Interviewer: A methionine sits among the glutamines and glutamates of a largely helical site on our target, the EthD domain-containing protein from Massarineae.

The target sequence is MVQALICLFSKRDDISFREFRDAMENRFVPLLEKLTGPLFPLTYTRRYIAQDGNDRERHRSGPLGLPSLVVGEADSITWDALVESTFEDDLHLQQFMAFINESEAAEELMECETSFSDSSKLRIIVMENNVSVNKTRGLKTWA

The starting minibinder is DEIKKQVKKFDEELKKRIKKIEELHKGNDSKRADELRKEVREKYKELKELRKKDGDDPDIQIEIFILQLKIDWLLREFFYEIIQDEKKKKRR

Computed backbone of the complex, before any changes:
């Protein structure tokens, strides 16, 4: 039933957005690939929130500058990157989660993650499979 | 049938990991680790209650799956807390 996770990462206040992105792409993702090997997700997609204004490279202490929202209040978004992990099935997802949460893997991953991310703001969301309805005469079961 | 076998397998692995945290908790005085251990026990109790409900209900099955993942994450936080606390003790 569940085939995807959405992870919402928040940048530490004491680094720039560029430093956050570089740490995730150049240190965290390669470490995750190395540690998990064949358990790595089928896809691991990172999406970073576009920064509002012309100061994307400045260092900041304290609250981040406003995200670039088309609709809604900027303070309703408290995260900086969305990561989607997709899996072959629930077993693959469960094996991945169990592995990265084992003491040795967890130690290495947590050390890396806390160096650039505020773990107190981390959100992990399970996604259900989408229900698909094909345009035909009559109801279709799940695809 | 295969799904039932996989669920049973995950439960056995979860029991092993919970038993391990009880062993690791011995001799550890971290207040944070103790809070995490208690939360794991509370959620595992909740998991057992959910398993007593109708196992053919897909909404209950999703709740069970999510609760297992929440417990997995709490165990991760516990292990990390124990490891960090042990590192501080060795430096002294």
């Amino acid at each position: 039933m569940v085939q995807a996770l959405i992870c919402l990462f928040s940048k530490r206040d004491d680094i720039s957005f560029r430093e956050f992105r570089d740490a995730m792409e150049n240190r965290f993702v390669p470490l995750l690939e190395k540690l998990t090997g064949p358990l790595f997700p089928l896809t691991y997609t990172r999406r970073y929130i576009a920064q509002d204004g012309n100061d994307r490279e400045r260092h900041r202490s304290g609250p981040l500058g406003l995200p670039s929202l088309v609709v809604g209040e900027a303070d309703s978004i408290t995260w900086d990157a969305l990561v989607e992990s997709t899996f072959e099935d629930d077993l693959h997802l469960q094996q991945f989660m169990a592995f990265i949460n084992e003491s040795e893997a967890a130690e290495e991953l947590m050390e890396c993650e806390t160096s650039f991310s505020d773990s107190s703001k981390l959100r992990i969301i399970v996604m259900e499979n989408n229900v698909s309805v094909n345009k035909t005469r009559g109801l279709k079961t799940w695809a | 049938d295969e799904i039932k076998k996989q669920v049973k397998k995950f439960d056995e692995e979860l029991k092993k990991r919970i038993k391990k945290i009880e062993e690791l908790h011995k001799g550890n005085d971290s207040k944070r680790a103790d809070e995490l251990r208690k939360e794991v026990r509370e959620k595992y109790k909740e998991l057992k209650e959910l398993r007593k409900k109708d196992g053919d209900d897909p909404d209950i099955q999703i709740e069970i799956f999510i609760l297992q993942l929440k417990i997995d994450w709490l165990l991760r936080e516990f292990f990390y807390e124990i490891i960090q606390d042990e590192k501080k003790k060795k430096r002294r």

What kind of evidence do we have?

Designer: Every structure and outcome is computed, with no experiment behind it. Each trial modifies the parent, the best design so far.

Interviewer: The first trial makes R76H and K87R in binder helix 3. What do the old residues touch?

Designer: That is unknown, as the start has no reliable pose. Predicted binding is weaker, and the variant also lacks a placement that could explain why. The parent stays.

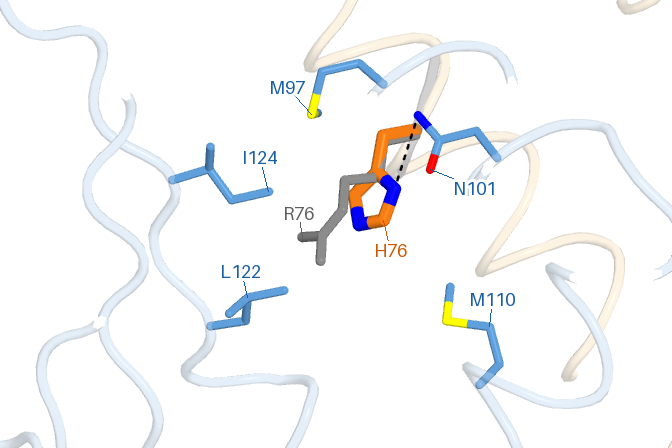
R76H near target M97, N101 and M110, with the old binder overlaid on the new pose (old side chain gray, new orange, target blue). These views use one predicted model apiece and draw its polar contacts as dashes; the text counts only contacts that most of the models share.

Interviewer: What about W73M and I83A, also without known contacts?

Designer: Predicted binding is much stronger, giving a new parent. M73 rests against target I124, and A83 against target E107. Smaller side chains may let the helix settle closer, though neither substitution is tested alone.

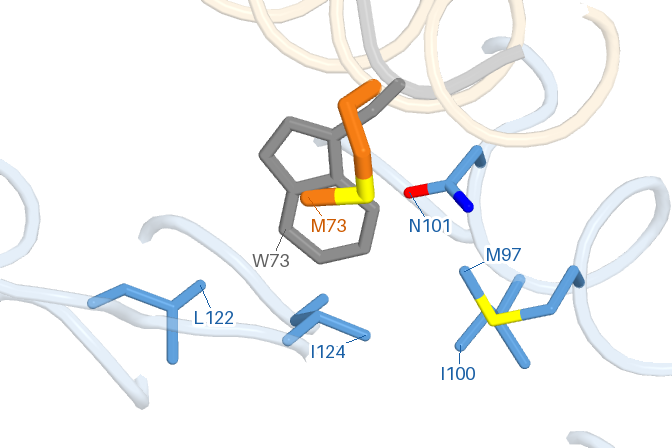
W73M beside target M97, L122 and I124.

Interviewer: Next come D72Y and F79S. Binder D72 touches target N101, while F79 lies against target E102 and S103.

Designer: The pair is expected to reduce affinity sharply, and no dependable pose remains. Serine may be too small to replace the ring's packing, so we keep the parent.

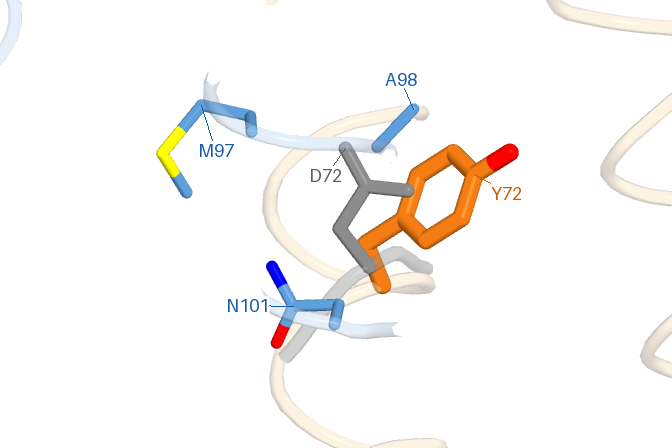
D72Y with target M97, A98 and N101.

Interviewer: And Q6L with Q84N? Binder Q6, in helix 1, meets target L91, and Q84 grazes target E111.

Designer: Predicted binding is much weaker, with no trustworthy placement. These modest contacts don't explain so large a loss. Both glutamines stay.

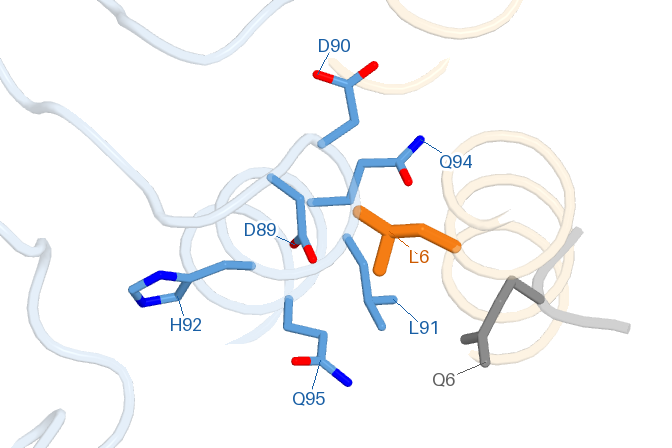
Q6L near target D90, L91 and Q94, overlaid on the parent's pose.

Interviewer: Consider F65L and K87N. Binder F65 contacts target V2, D90, L93, Q94 and V126, and K87 forms a salt bridge with target E111.

Designer: Predicted binding is essentially unchanged, so the parent stands. L65 retains only Q94, and N87 has no lasting contact. Apparently both the ring and the salt bridge are dispensable here.

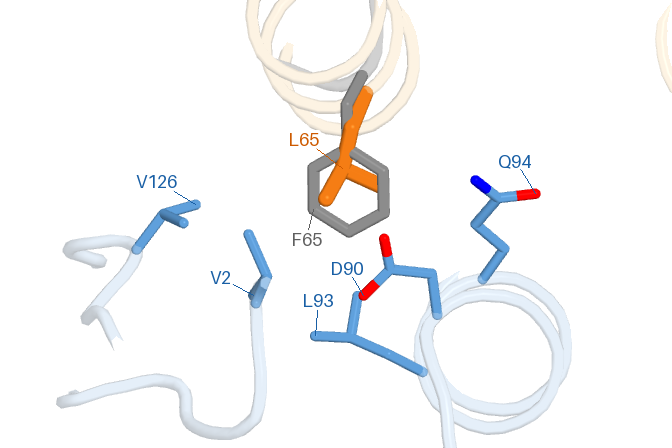
F65L among target V2, D90, L93, Q94 and V126.

Interviewer: What if F65I replaces that ring, alongside R76P? Binder R76 lies along target N101 and M110 and pairs with E113.

Designer: Predicted binding becomes far weaker and the pose uncertain, so both are dropped. Proline is the likelier cause, since it disrupts helices and cannot form the salt bridge.

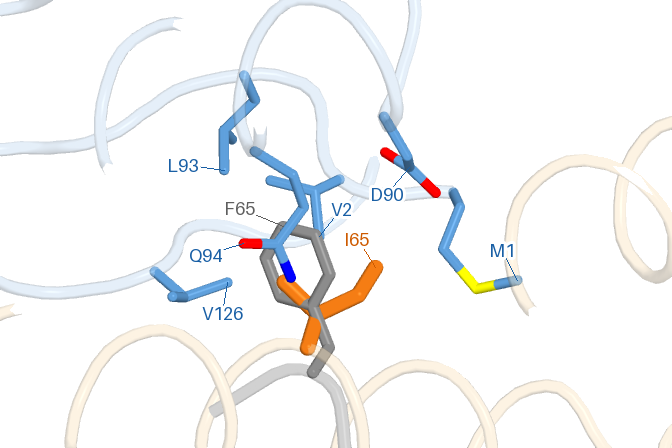
F65I near target D90, L93, Q94 and V126.

Interviewer: R76D and F79W change the arginine paired with target E113 and the ring against target E102 and S103.

Designer: They are expected to reduce affinity greatly and aren't kept. No clear pose emerges. Aspartate might repel E113, and tryptophan might be too bulky.

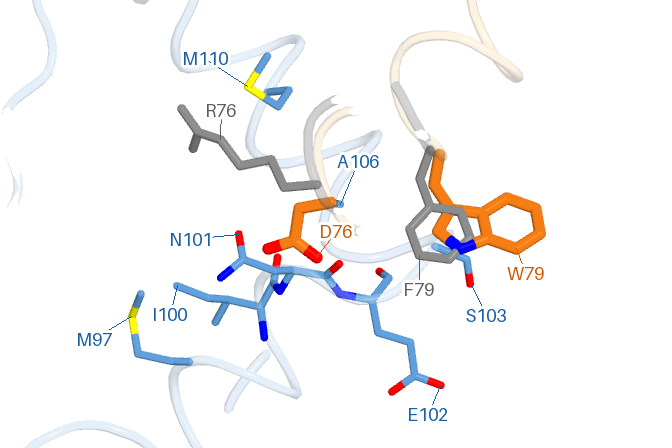
R76D and F79W near target N101, E102, S103 and M110, overlaid on the parent's pose.

Interviewer: How about Q68R with D72Y? Binder Q68 hydrogen-bonds to target Q94, and D72 touches target N101.

Designer: This combination is expected to enhance affinity and becomes the parent. R68 leans on Q94, while Y72 spreads across target M97, A98 and N101. Binder R17 gains a hydrogen bond to the target's A98 backbone and contact with E102. The ring plausibly covers nonpolar surface that aspartate cannot, which also casts suspicion on F79S in the earlier pairing.

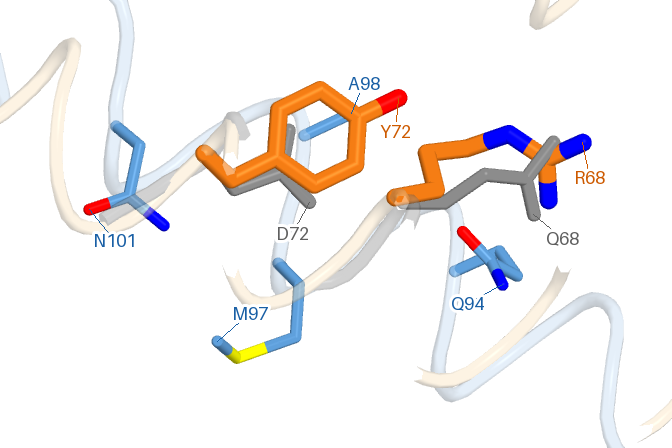
D72Y and Q68R against target Q94, M97, A98 and N101.

Interviewer: Now F10L and F79Y. Binder F10 touches target L91, Q94 and Q95, and F79 still meets target E102 and S103.

Designer: Predicted binding is stronger, and both carry forward. L10 keeps Q94 and Q95, Y79 keeps its partners, and binder R17 loses its packing on A98 and a salt bridge to E102. Tyrosine's hydroxyl may suit these polar surroundings, but the contacts don't explain the gain.

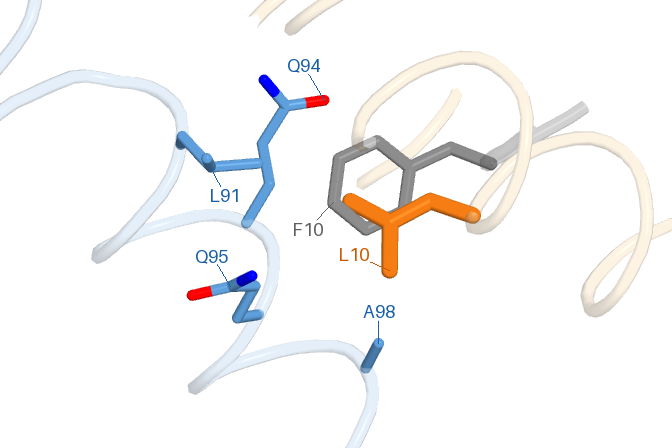
F10L beside target L91, Q94 and Q95.

Interviewer: Take R68D and Y80R. Binder R68 hydrogen-bonds to target Q94. Y80 rests on target M110 and hydrogen-bonds to E111 and T114.

Designer: Much weaker binding is predicted, so the parent remains. D68 only brushes Q94, and R80 keeps M110 but bonds to target S119 instead. Binder Y72, Y79 and A83 also lose contacts, suggesting that helix 3 sits less snugly.

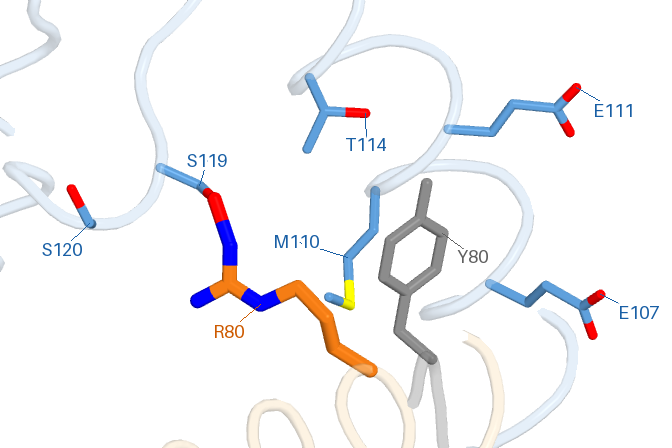
Y80R near target M110, E111, T114 and S119.

Interviewer: What about L10H and I66V? Binder L10 lies on target Q94 and Q95, and I66 skims target V126.

Designer: We expect these to reduce affinity greatly, and neither stays. H10 keeps only Q95, while V66 still skims V126. A polar ring may fit less well than leucine.

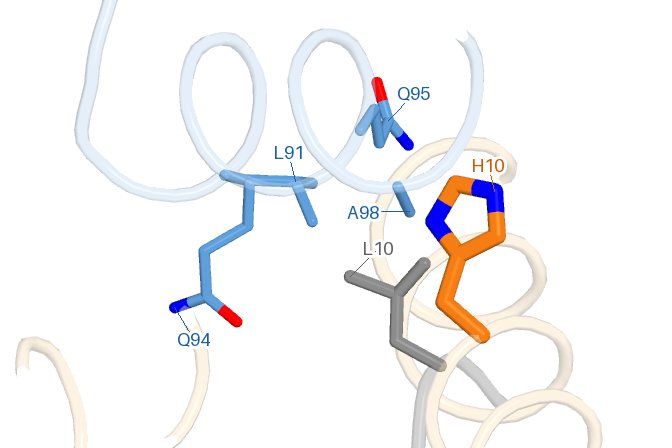
L10H with target L91, Q94 and Q95.

Interviewer: Y80N and K87M replace the tyrosine at target M110, E111 and T114, and the lysine paired with E111.

Designer: Predicted binding is far weaker, leaving the parent in place. N80 touches M110 without the hydrogen bonds, M87 makes no steady contact, and binder A83 leaves target E107. Since losing the lysine is tolerated earlier, I suspect the missing tyrosine.

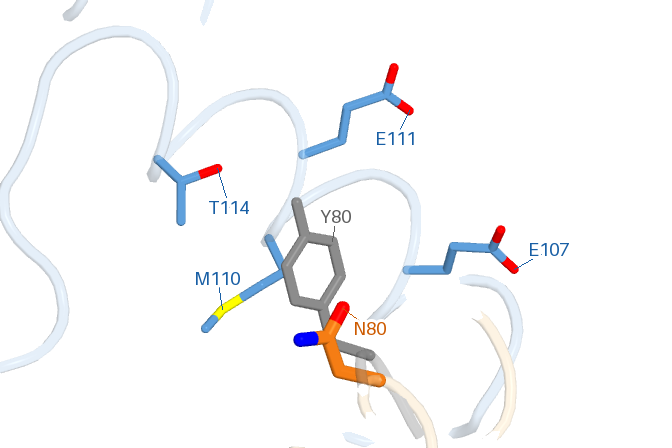
Y80N near target M110, E111 and T114.

Interviewer: And R17H with R68H? These binder arginines hydrogen-bond to the target's A98 backbone and Q94, respectively, and R17 also touches E102.

Designer: A large reduction in affinity is expected, so both arginines stay. H17 keeps E102 and H68 grazes Q94, but both hydrogen bonds vanish, probably because histidine lacks the reach. A new bond from binder K20 to target S103 doesn't compensate.

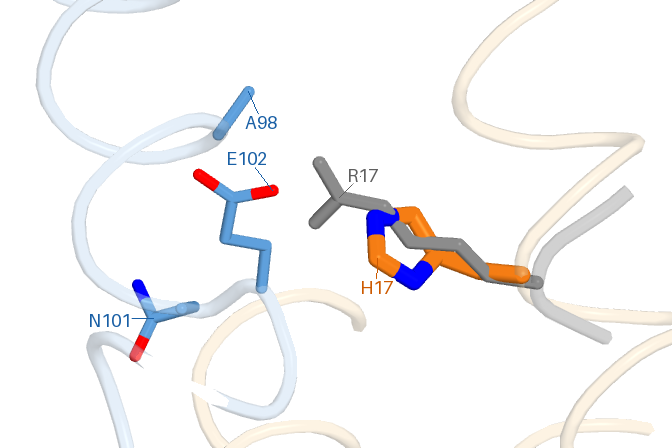
R17H beside target A98, N101 and E102.

Interviewer: Then R76W and Q84K. Binder R76 contacts target N101, M110 and E113, while Q84 is just within reach of target E111.

Designer: Predicted binding is much weaker, without a credible pose, and the parent holds. Tryptophan offers bulk but no charge to pair with E113, which may be the problem.

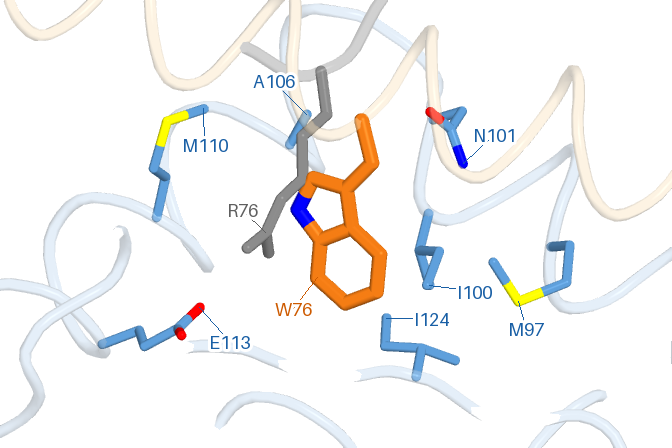
R76W among target M97, N101, M110 and E113.

Interviewer: L10G and R68Q alter the leucine on target Q94 and Q95 and the arginine bonded to Q94.

Designer: They are expected to reduce affinity substantially and are discarded. Both new residues scarcely reach Q94, and binder Y72 loses target M97. Glycine removes the packing side chain and may destabilize helix 1.

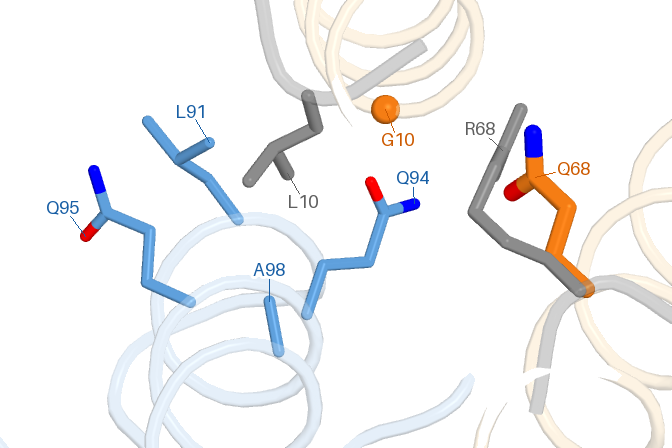
L10G and R68Q near target L91, Q94 and Q95.

Interviewer: What of L10Q and Q84K, replacing that same leucine and the glutamine grazing target E111?

Designer: The parent stays, because predicted binding is far weaker. Q10 only brushes target L91 and Q94, and K84 finds no stable partner. Position 10 seems to prefer nonpolar packing, even against glutamines.

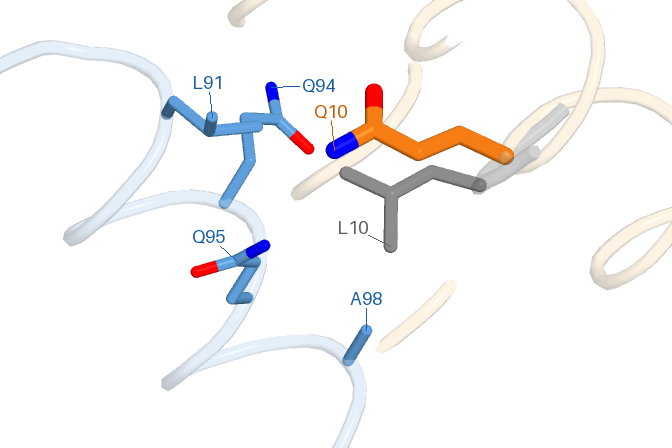
L10Q beside target L91, Q94 and Q95.

Interviewer: Consider I3Y and F65M. Binder I3 has no steady contact, whereas F65 touches target V2, D90, L93, Q94 and V126.

Designer: Stronger binding is predicted, making this the parent. Y3 packs against target D90 and L91 and hydrogen-bonds to D90, while M65 keeps only Q94. Tyrosine's added foothold for helix 1 is a plausible reason, though it isn't isolated.

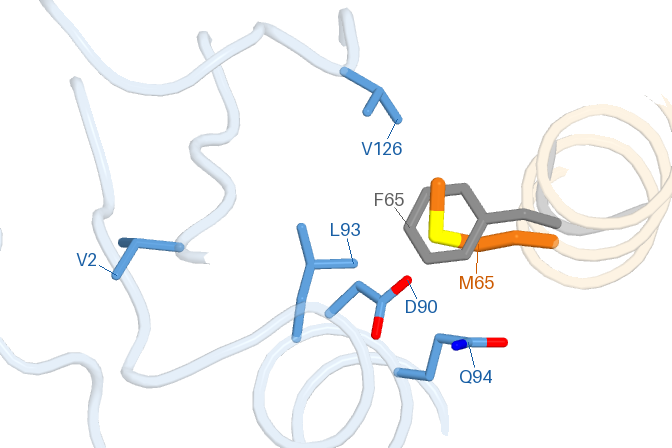
F65M among target V2, D90, L93, Q94 and V126.

Interviewer: What about Y72F and Y79E? Binder Y72 covers target M97, A98 and N101, and Y79 meets target E102 and S103.

Designer: These are expected to reduce affinity sharply, so both tyrosines stay. F72 retains only A98, and E79 hydrogen-bonds to S103. Binder R17 shifts its backbone bond from A98 to N101, and Y80 loses its bond to target T114. Lost ring packing and a negative charge near E102 could both contribute.

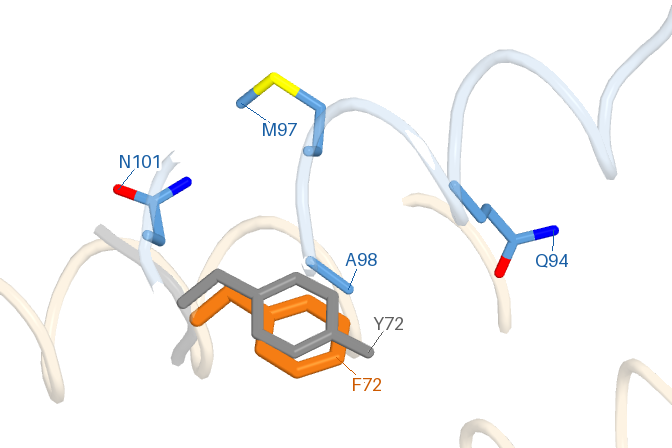
Y72F with target M97, A98 and N101.

Interviewer: And V7I with R32K? Binder V7 grazes target L91, and R32, in helix 2, has no persistent contact.

Designer: Predicted binding stays about level, and the parent is retained. I7 brushes L91 and Q94, while K32 still has no steady partner, as might be expected of conservative substitutions outside the main interface.

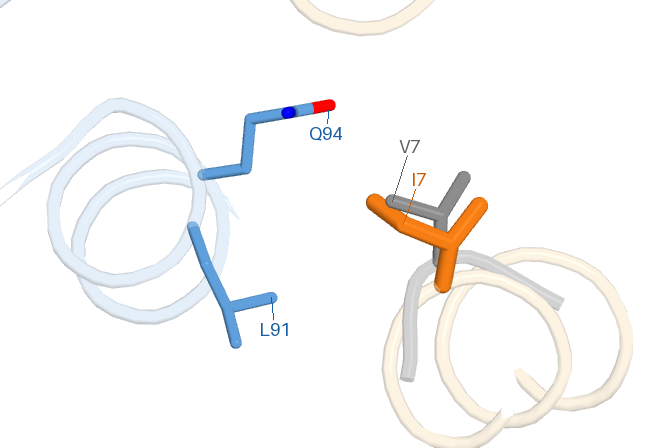
V7I near target L91 and Q94.

Interviewer: Which design is best overall?

Designer: The one carrying I3Y, F10L, F65M, Q68R, D72Y, W73M, F79Y and I83A. Its predicted binding is far stronger than the start's, with a confidently modelled interface.

Its sequence is DEYKKQVKKLDEELKKRIKKIEELHKGNDSKRADELRKEVREKYKELKELRKKDGDDPDIQIEIMILRLKIYMLLREFYYEIAQDEKKKKRR

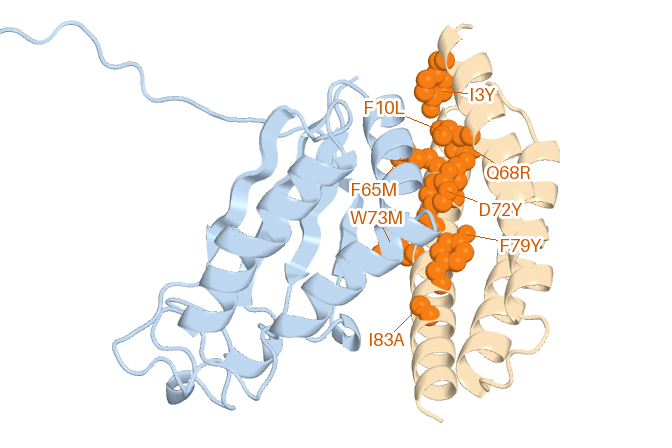
The final complex, with the target pale blue, the binder pale orange and substituted side chains as orange spheres.

Interviewer: What does this target want from a binder?

Designer: With the caveat that substitutions come in pairs, the predictions favor a nonpolar center edged by long polar side chains. Binder L69, Y72 and M73 cover target M97, with M73 reaching I124. Further along helix 3, they favor arginine at 76 for target E113, tyrosine at 79 against E102 and S103, tyrosine at 80 for M110 and T114, and a small residue at 83 beside E107.

On helix 1, they favor tyrosine at 3 for target D90, glutamine at 6 against L91 and leucine at 10 against Q94 and Q95. Arginines at 17 and 68 supply hydrogen bonds to the A98 backbone and Q94. Positions 65 and 87 look more forgiving.

The predictions argue against proline or glycine in the contact helices, polar residues at 10, shortening those arginines, and acidic side chains at 76 or 79, close to the target's glutamates.